# Design review: a minibinder against a HicB family antitoxin

The target is the type II toxin-antitoxin system HicB family antitoxin from a Dehalococcoidia bacterium.

Target sequence: MSSKSLKYYLGLDYPVELTHESDDGGYWATEIIDLPGCVSHGDTPEEAIENLNEAKRLWIEDHLANGYDVPEPADARGFSGRVLLRLPKSVHYRLSRDAAREGISLNSHLVRLLVEASATRTALDALSESVEEHRTRIVALENRLGEREPITAGAD

Starting binder sequence: MRVVVSEEEAKKIMEIIKKFKGARDKPLPTSSRPYVSINFMGPDRYLIQVKAGKVLIIVVQDKELFRELIEKLKKELGESKVVKKMKEVLNQ

Computed backbone of the complex, before any changes:
Amino acid sequence: MSSKSLKYYLGLDYPVELTHESDDGGYWATEIIDLPGCVSHGDTPEEAIENLNEAKRLWIEDHLANGYDVPEPADARGFSGRVLLRLPKSVHYRLSRDAAREGISLNSHLVRLLVEASATRTALDALSESVEEHRTRIVALENRLGEREPITAGAD
Amino acid sequence: MRVVVSEEEAKKIMEIIKKFKGARDKPLPTSSRPYVSINFMGPDRYLIQVKAGKVLIIVVQDKELFRELIEKLKKELGESKVVKKMKEVLNQ
């Protein structure tokens, strides 16, 4: 049985999943997967996150007070944050050139692109749900954005 | 799970929930429609959030207490959408 405190768990980095729902004129849902049932909502992402922060506190307080386990975030433990990419030579050249034009390292340029692509896919998934109601997809746009994924070599 | 409710329903739900131990409120920007969020948290625990101008959040600590809350809400709201959804969560 853990003797860890509320303060200890609130200091851990629990990833937050953020989803846009089209029902009821649209709203945002937030969830901490590692804490089952720790979910909240809001009309904006910021509101949903603020509500989730309070739900998280109550979730953990309740479980500690009643002797239940509080799971720790598993998502980052065993990951160094380092990855080896093998790129086609032409892609490597273009990315290096683009980074140099912006005055940043190739690594910094790649990190930004990967973060942006991840965020864009989430937004496009939410839009795709909305568009499906009108039988129109923004798939062509998403596919053009996603087809730049030669950065993500399937080298393993 | 989220259930849109009327302003009057939300206020009634808030008044009932405030009487339960551990209820917390939090001010929020106010432009949104009232709702109730009902989520199963694990062994007989339920997270309930009610929004109407502010957010009231509570963990209902066991199944019998959740039944009691459902019955109090049914008395005030009848077999409303909120009560029906809470019964669905209870019977999972």

All structures and all effects on binding described here are computed predictions, not measurements.

## 1. I57V

Binder I57, on strand 5, rests against E54 and L58 of a target helix. With valine in its place, the variant underperforms in silico, and the starting design remains the parent. The model cannot place this variant reliably on the target, so there are no new contacts to read. Valine is one carbon smaller, and the starting interface may depend on that bulk.

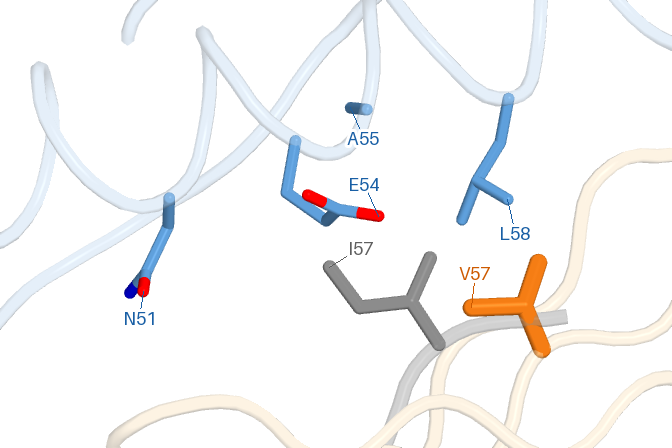
I57V beside target N51, E54, A55 and L58, with the old side chain in gray, the new one in orange and target residues in blue. Dashes in these pictures mark polar contacts in a single prediction; the discussion ignores those that don't recur across predictions.

## 2. L28K/R45D

Binder loop residue L28 lies against target E47. R45, on strand 4, forms a salt bridge with target D62, hydrogen bonds to N66 and touches Y68. The pair of changes is predicted to be damaging and is dropped. No dependable binding arrangement emerges. Facing D62 with another negative charge is a plausible cause, although the two changes are not separated.

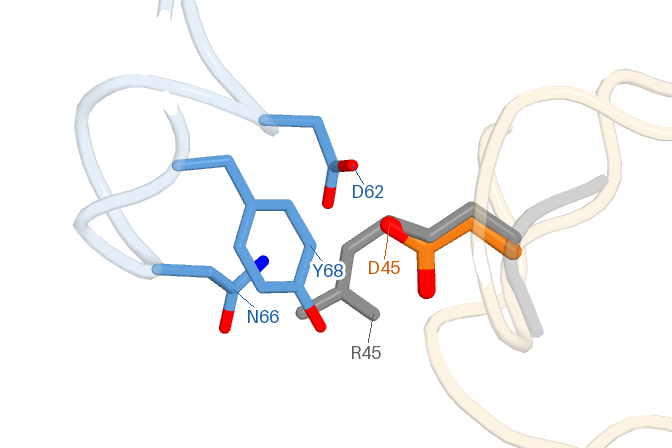
R45D with target D62, N66 and Y68.

## 3. L28I/P43G/Q61G

In the parent, L28 contacts target E47, loop residue P43 grazes target Y68, and Q61 on strand 5 just reaches target D62. This variant outperforms the parent by a wide margin in silico, and all three changes are carried forward.

I28 sits against target E50, while neither glycine holds a persistent contact. Elsewhere, binder R2 gains a salt bridge with target D24, and binder T30 and R33 meet target E47 and D43, respectively. Binder S32 lets go of target D43, and R45 loses its close packing with target D62. The glycines may let the backbone settle differently, or isoleucine may reposition its loop, but no single change can be credited.

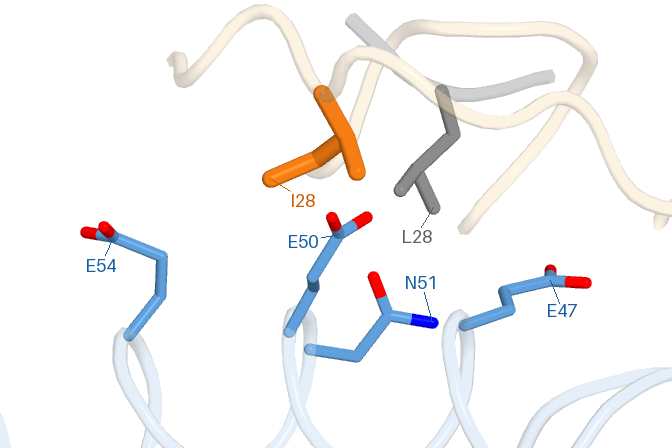
L28I with target E47, E50, N51 and E54.

## 4. V4E/F40I

Binder V4, on strand 1, leans on target D24, and F40, on strand 3, skims target G37. The changes are predicted to be tolerated, with no real gain, so the parent stays. E4 still touches D24 despite their like charges, and I40 lightly brushes target P36 and G37. D24 lies in a loop, where movement or solvent may soften the repulsion.

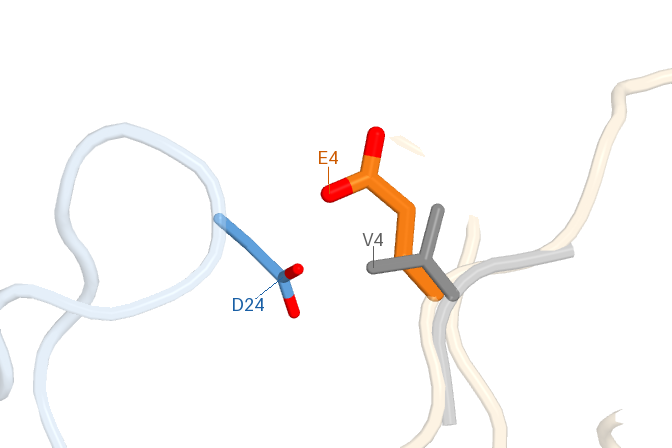
V4E with target D24.

## 5. R24K/Y35F/L56I

Binder R24, on strand 2, pairs with target E61 and contacts L58. Y35, on strand 3, lies against target H41 and hydrogen bonds to its backbone and to N51. L56, on strand 5, touches target N51 and E54. The variant ranks about level with the parent and is not adopted.

K24 keeps only target L58, F35 only H41, and I56 only N51. Binder V60 also leaves target L58, but R33 gains a salt bridge with target D24 and R45 reaches target H63. These gains may offset the losses, or the lost polar contacts may contribute little.

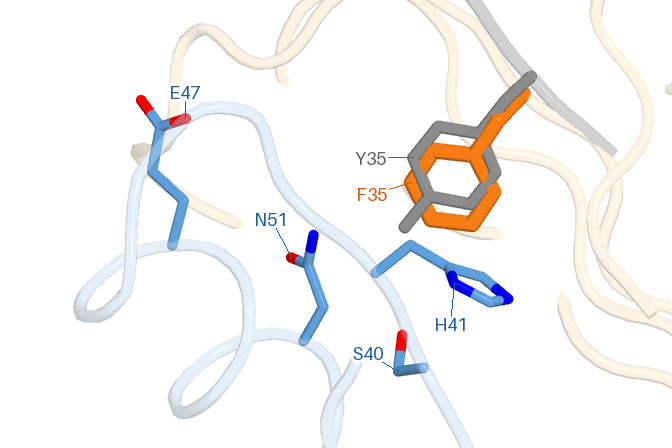
Y35F with target S40, H41, E47 and N51.

## 6. K26L

Binder K26, on strand 2, lies along target E54. The leucine variant is less likely to bind, by the model, and is set aside. L26 still touches E54, and binder I28 and T30 pick up target E54 and E50, respectively. Since the packing survives, the likely cost is the removal of a positive charge beside an acidic helix.

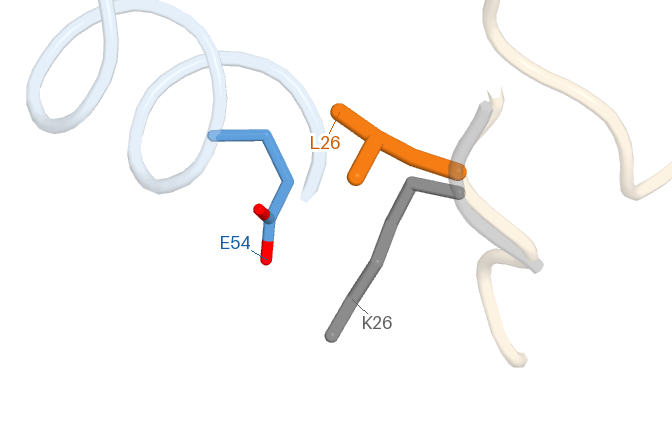
K26L with target E54.

## 7. I57F

In the current parent, I57 on strand 5 no longer has a lasting contact with the target. Phenylalanine here is predicted to be advantageous, and this variant becomes the parent.

F57 makes no consistent contact either. The differences appear in a binder loop, where T30 gains hydrogen bonds to target D43 and E47, and S32 bonds to D43. Meanwhile, binder R33 releases target D43, and Y35 loses its bond to target N51. The larger side chain may act indirectly, by adjusting how the binder's sheet sits.

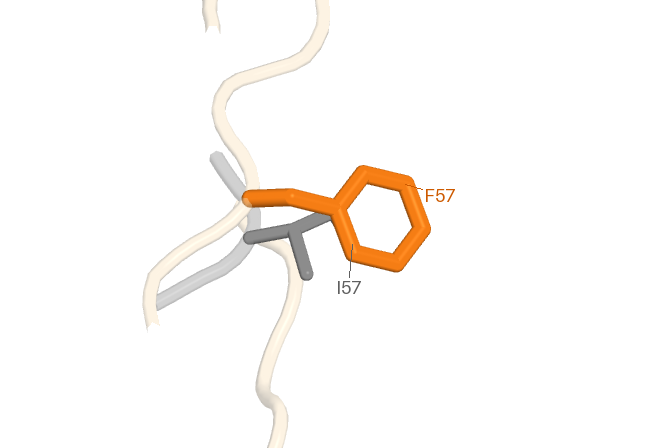
I57F, with no target residue near enough to be drawn.

## 8. D25M/K26L/V55I

Binder K26 now forms a salt bridge with target E50 as well as touching E54. Its strand 2 neighbor D25 and strand 5 residue V55 have no regular partner on the target. The variant ranks far lower than the parent and is discarded.

L26 retains E54 but cannot pair with E50, while M25 and I55 remain unengaged. Binder T30 and S32 lose the hydrogen bonds they acquired in variant 7. New contacts, including a salt bridge from binder R2 to target D43, apparently do not compensate. Both the lost charge and the altered loop contacts may contribute.

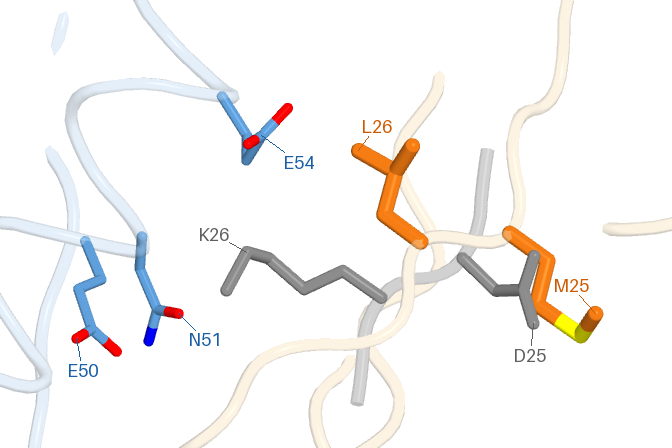
K26L and D25M with target E50, N51 and E54.

## 9. K26L

Here leucine alone replaces the binder lysine that engages target E50 and E54, in the parent carrying F57. The change is predicted to be harmful and is not kept. Contact with E54 persists, but the E50 salt bridge disappears, as does one between binder K51 and target D43. As in variant 6, hydrophobic bulk seems a poor substitute for charge at this position.

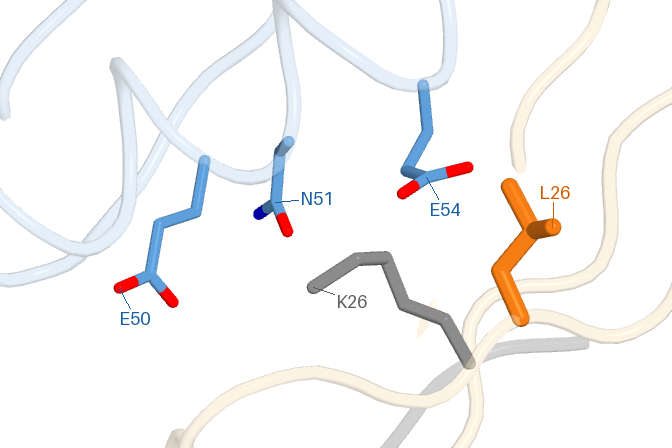
K26L with target E50, N51 and E54.

## 10. K26L/M86L

The same replacement of K26, the partner of target E50 and E54, is joined by a change at M86, which sits on binder helix 3 without a stable target contact. This variant underperforms badly in silico, leaving the parent in place. L26 touches only E54, and L86 does not engage the target. The drop exceeds that of K26L alone, suggesting that M86L adds a cost in this setting, which the contacts do not explain.

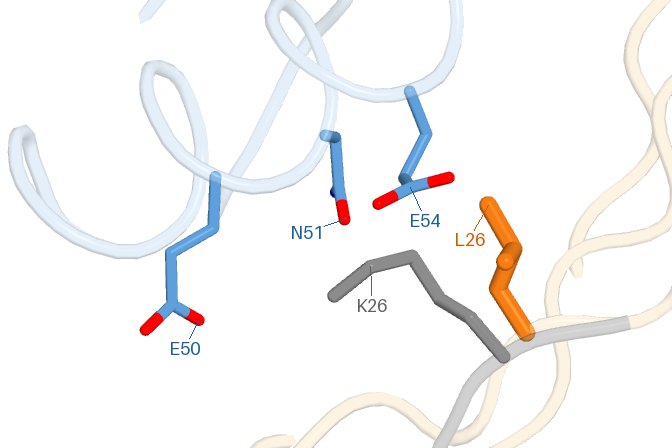
The K26L change of this pair, with target E50, N51 and E54.

## 11. D25M

Binder D25, on strand 2, has no sustained contact with the target. With methionine there, the design ranks lower, and the aspartate stays.

M25 finds no target partner either. As in variant 8, binder T30 loses its hydrogen bonds to target D43 and E47, and S32 loses its bond to D43. Bonds return from the binder's R33 backbone to target D43 and from Y35 to target N51. D25 may therefore help position the loop that follows it.

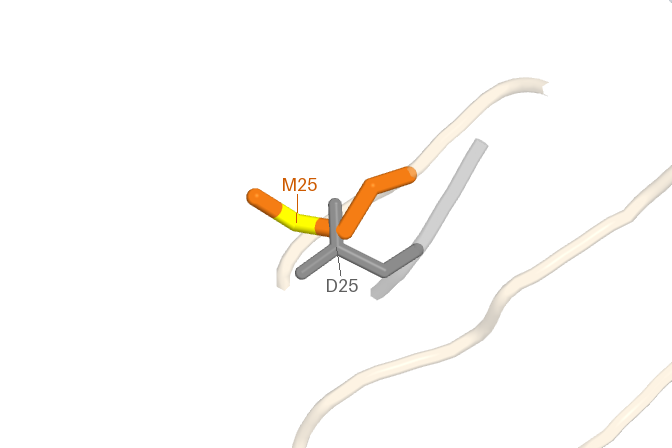
D25M, with no target residue within drawing range.

## 12. I28N/L47H

Binder loop residue I28 makes glancing contact with target E47 and N51. L47, on strand 4, sits lightly over target G37, C38, V39 and A55. By the model, this variant is less likely to bind, and neither change is retained.

N28 hydrogen bonds to target N51, while H47 grazes only G37 and V39. Binder R33 and S37 gain bonds to target D43 and H41, respectively, but T30 loses its bonds and binder N39 leaves target G37. Polar histidine may suit this largely nonpolar patch poorly, though I28N could share the blame.

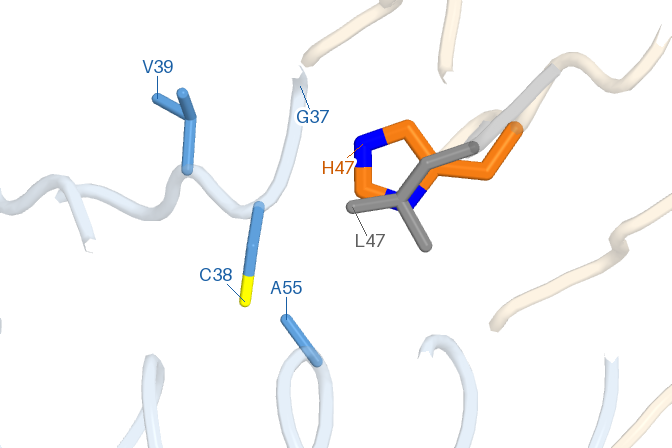
L47H with target G37, C38, V39 and A55.

## 13. A23V/P34A

A23 and P34 lie in binder loops, and neither keeps in contact with the target. Together the changes are predicted to be helpful, giving a new parent. V23 and A34 also lack lasting contacts, and binder Y35 no longer rests on target H41. The contacts do not account for the gain; an effect on loop shape is possible, from either change or both.

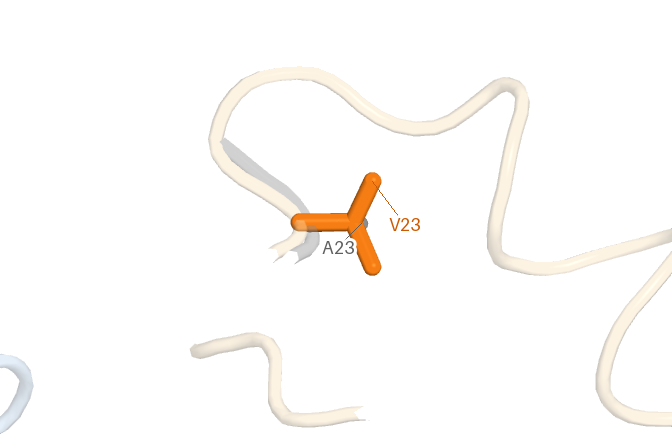
A23V, with no target residue close enough to show.

## 14. F40V/L47A

Binder F40 brushes target P36 and G37, while L47 loosely covers target G37, C38, V39 and A55. Shrinking both is predicted to be very damaging, and the parent is kept.

V40 only grazes G37, and A47 loses touch with the patch. Contacts shift farther away too: binder R2 trades target D24 for D43, K26 loses a hydrogen bond to target N51, and P29 leaves target E47. Removing hydrophobic bulk from strands 3 and 4 may reseat the whole sheet, although each change's share is unknown.

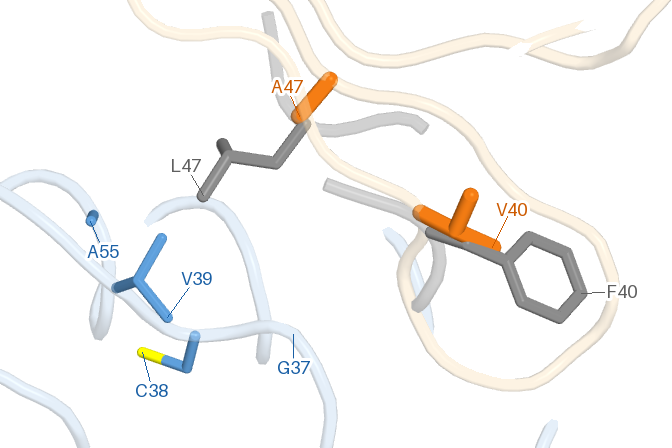
L47A and F40V with target G37, C38, V39 and A55.

## 15. L47E

Glutamate alone replaces binder L47, which lightly touches target G37, C38, V39 and A55. The variant ranks far below the parent and is rejected. The model finds no trustworthy placement for it. A likely reason is the cost of burying a negative charge against a nonpolar patch on an already acidic surface. With variants 12 and 14, this suggests that L47 matters more than its light contacts imply.

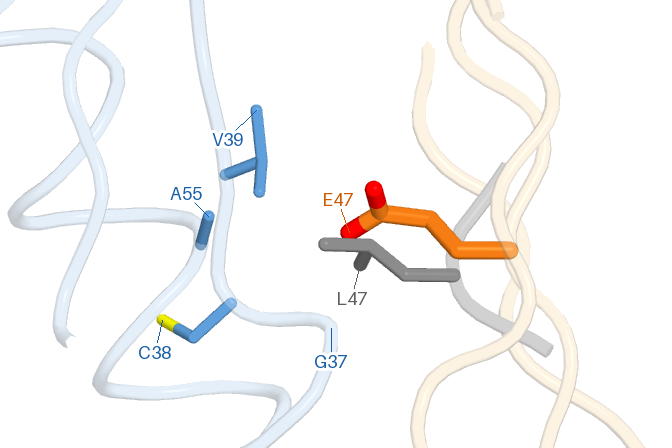
L47E laid onto the parent's pose, with target G37, C38, V39 and A55.

## The resulting design and what the predictions favor

The best design is variant 13, which carries A23V/L28I/P34A/P43G/I57F/Q61G. It far outperforms the starting design in silico, and its interface is predicted with confidence.

Final binder sequence: MRVVVSEEEAKKIMEIIKKFKGVRDKPIPTSSRAYVSINFMGGDRYLIQVKAGKVLFIVVGDKELFRELIEKLKKELGESKVVKKMKEVLNQ

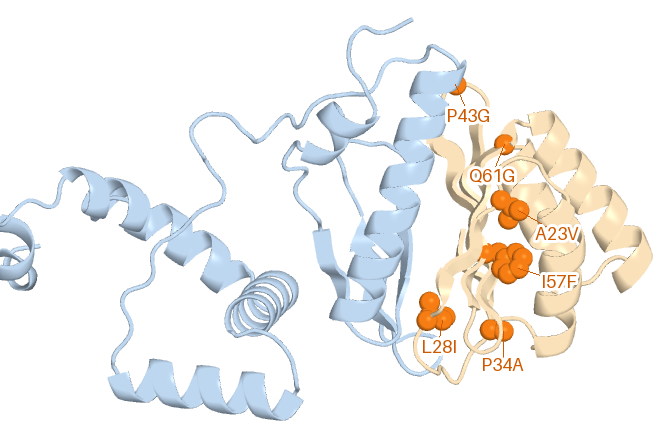
The whole final complex, with the target in pale blue, the binder in pale orange and side chains that differ from the start as orange spheres.

The predictions favor positive side chains facing the target's acidic residues. Binder R2 pairs with target D24, R24 with target E54 and E61, and R45 with target D62, while K26 meets target N51 and E54. The case for lysine at binder position 26 is the best tested. At position 24, lysine is tolerated in combination with other changes.

They also favor sizeable hydrophobic side chains on the binder's sheet. L47 sits by the target's G37 to V39 stretch, M41 meets target W59 and H63, and L56, I58 and V60 follow the target helix from N51 to D62. Binder Q49 adds hydrogen bonds to target S40 and the V39 backbone. The roles of R2, M41, Q49, I58 and V60 rest on modelled contacts alone.

Positions with little direct contact count as well: the model prefers binder F57 and D25, and favors the other retained changes as groups. It disfavors leucine at binder position 26, methionine at 25, glutamate at 47 and, in the starting design, valine at 57. Combined changes also argue against an acid at 45, leucine at 86, and a small or polar side chain at 47.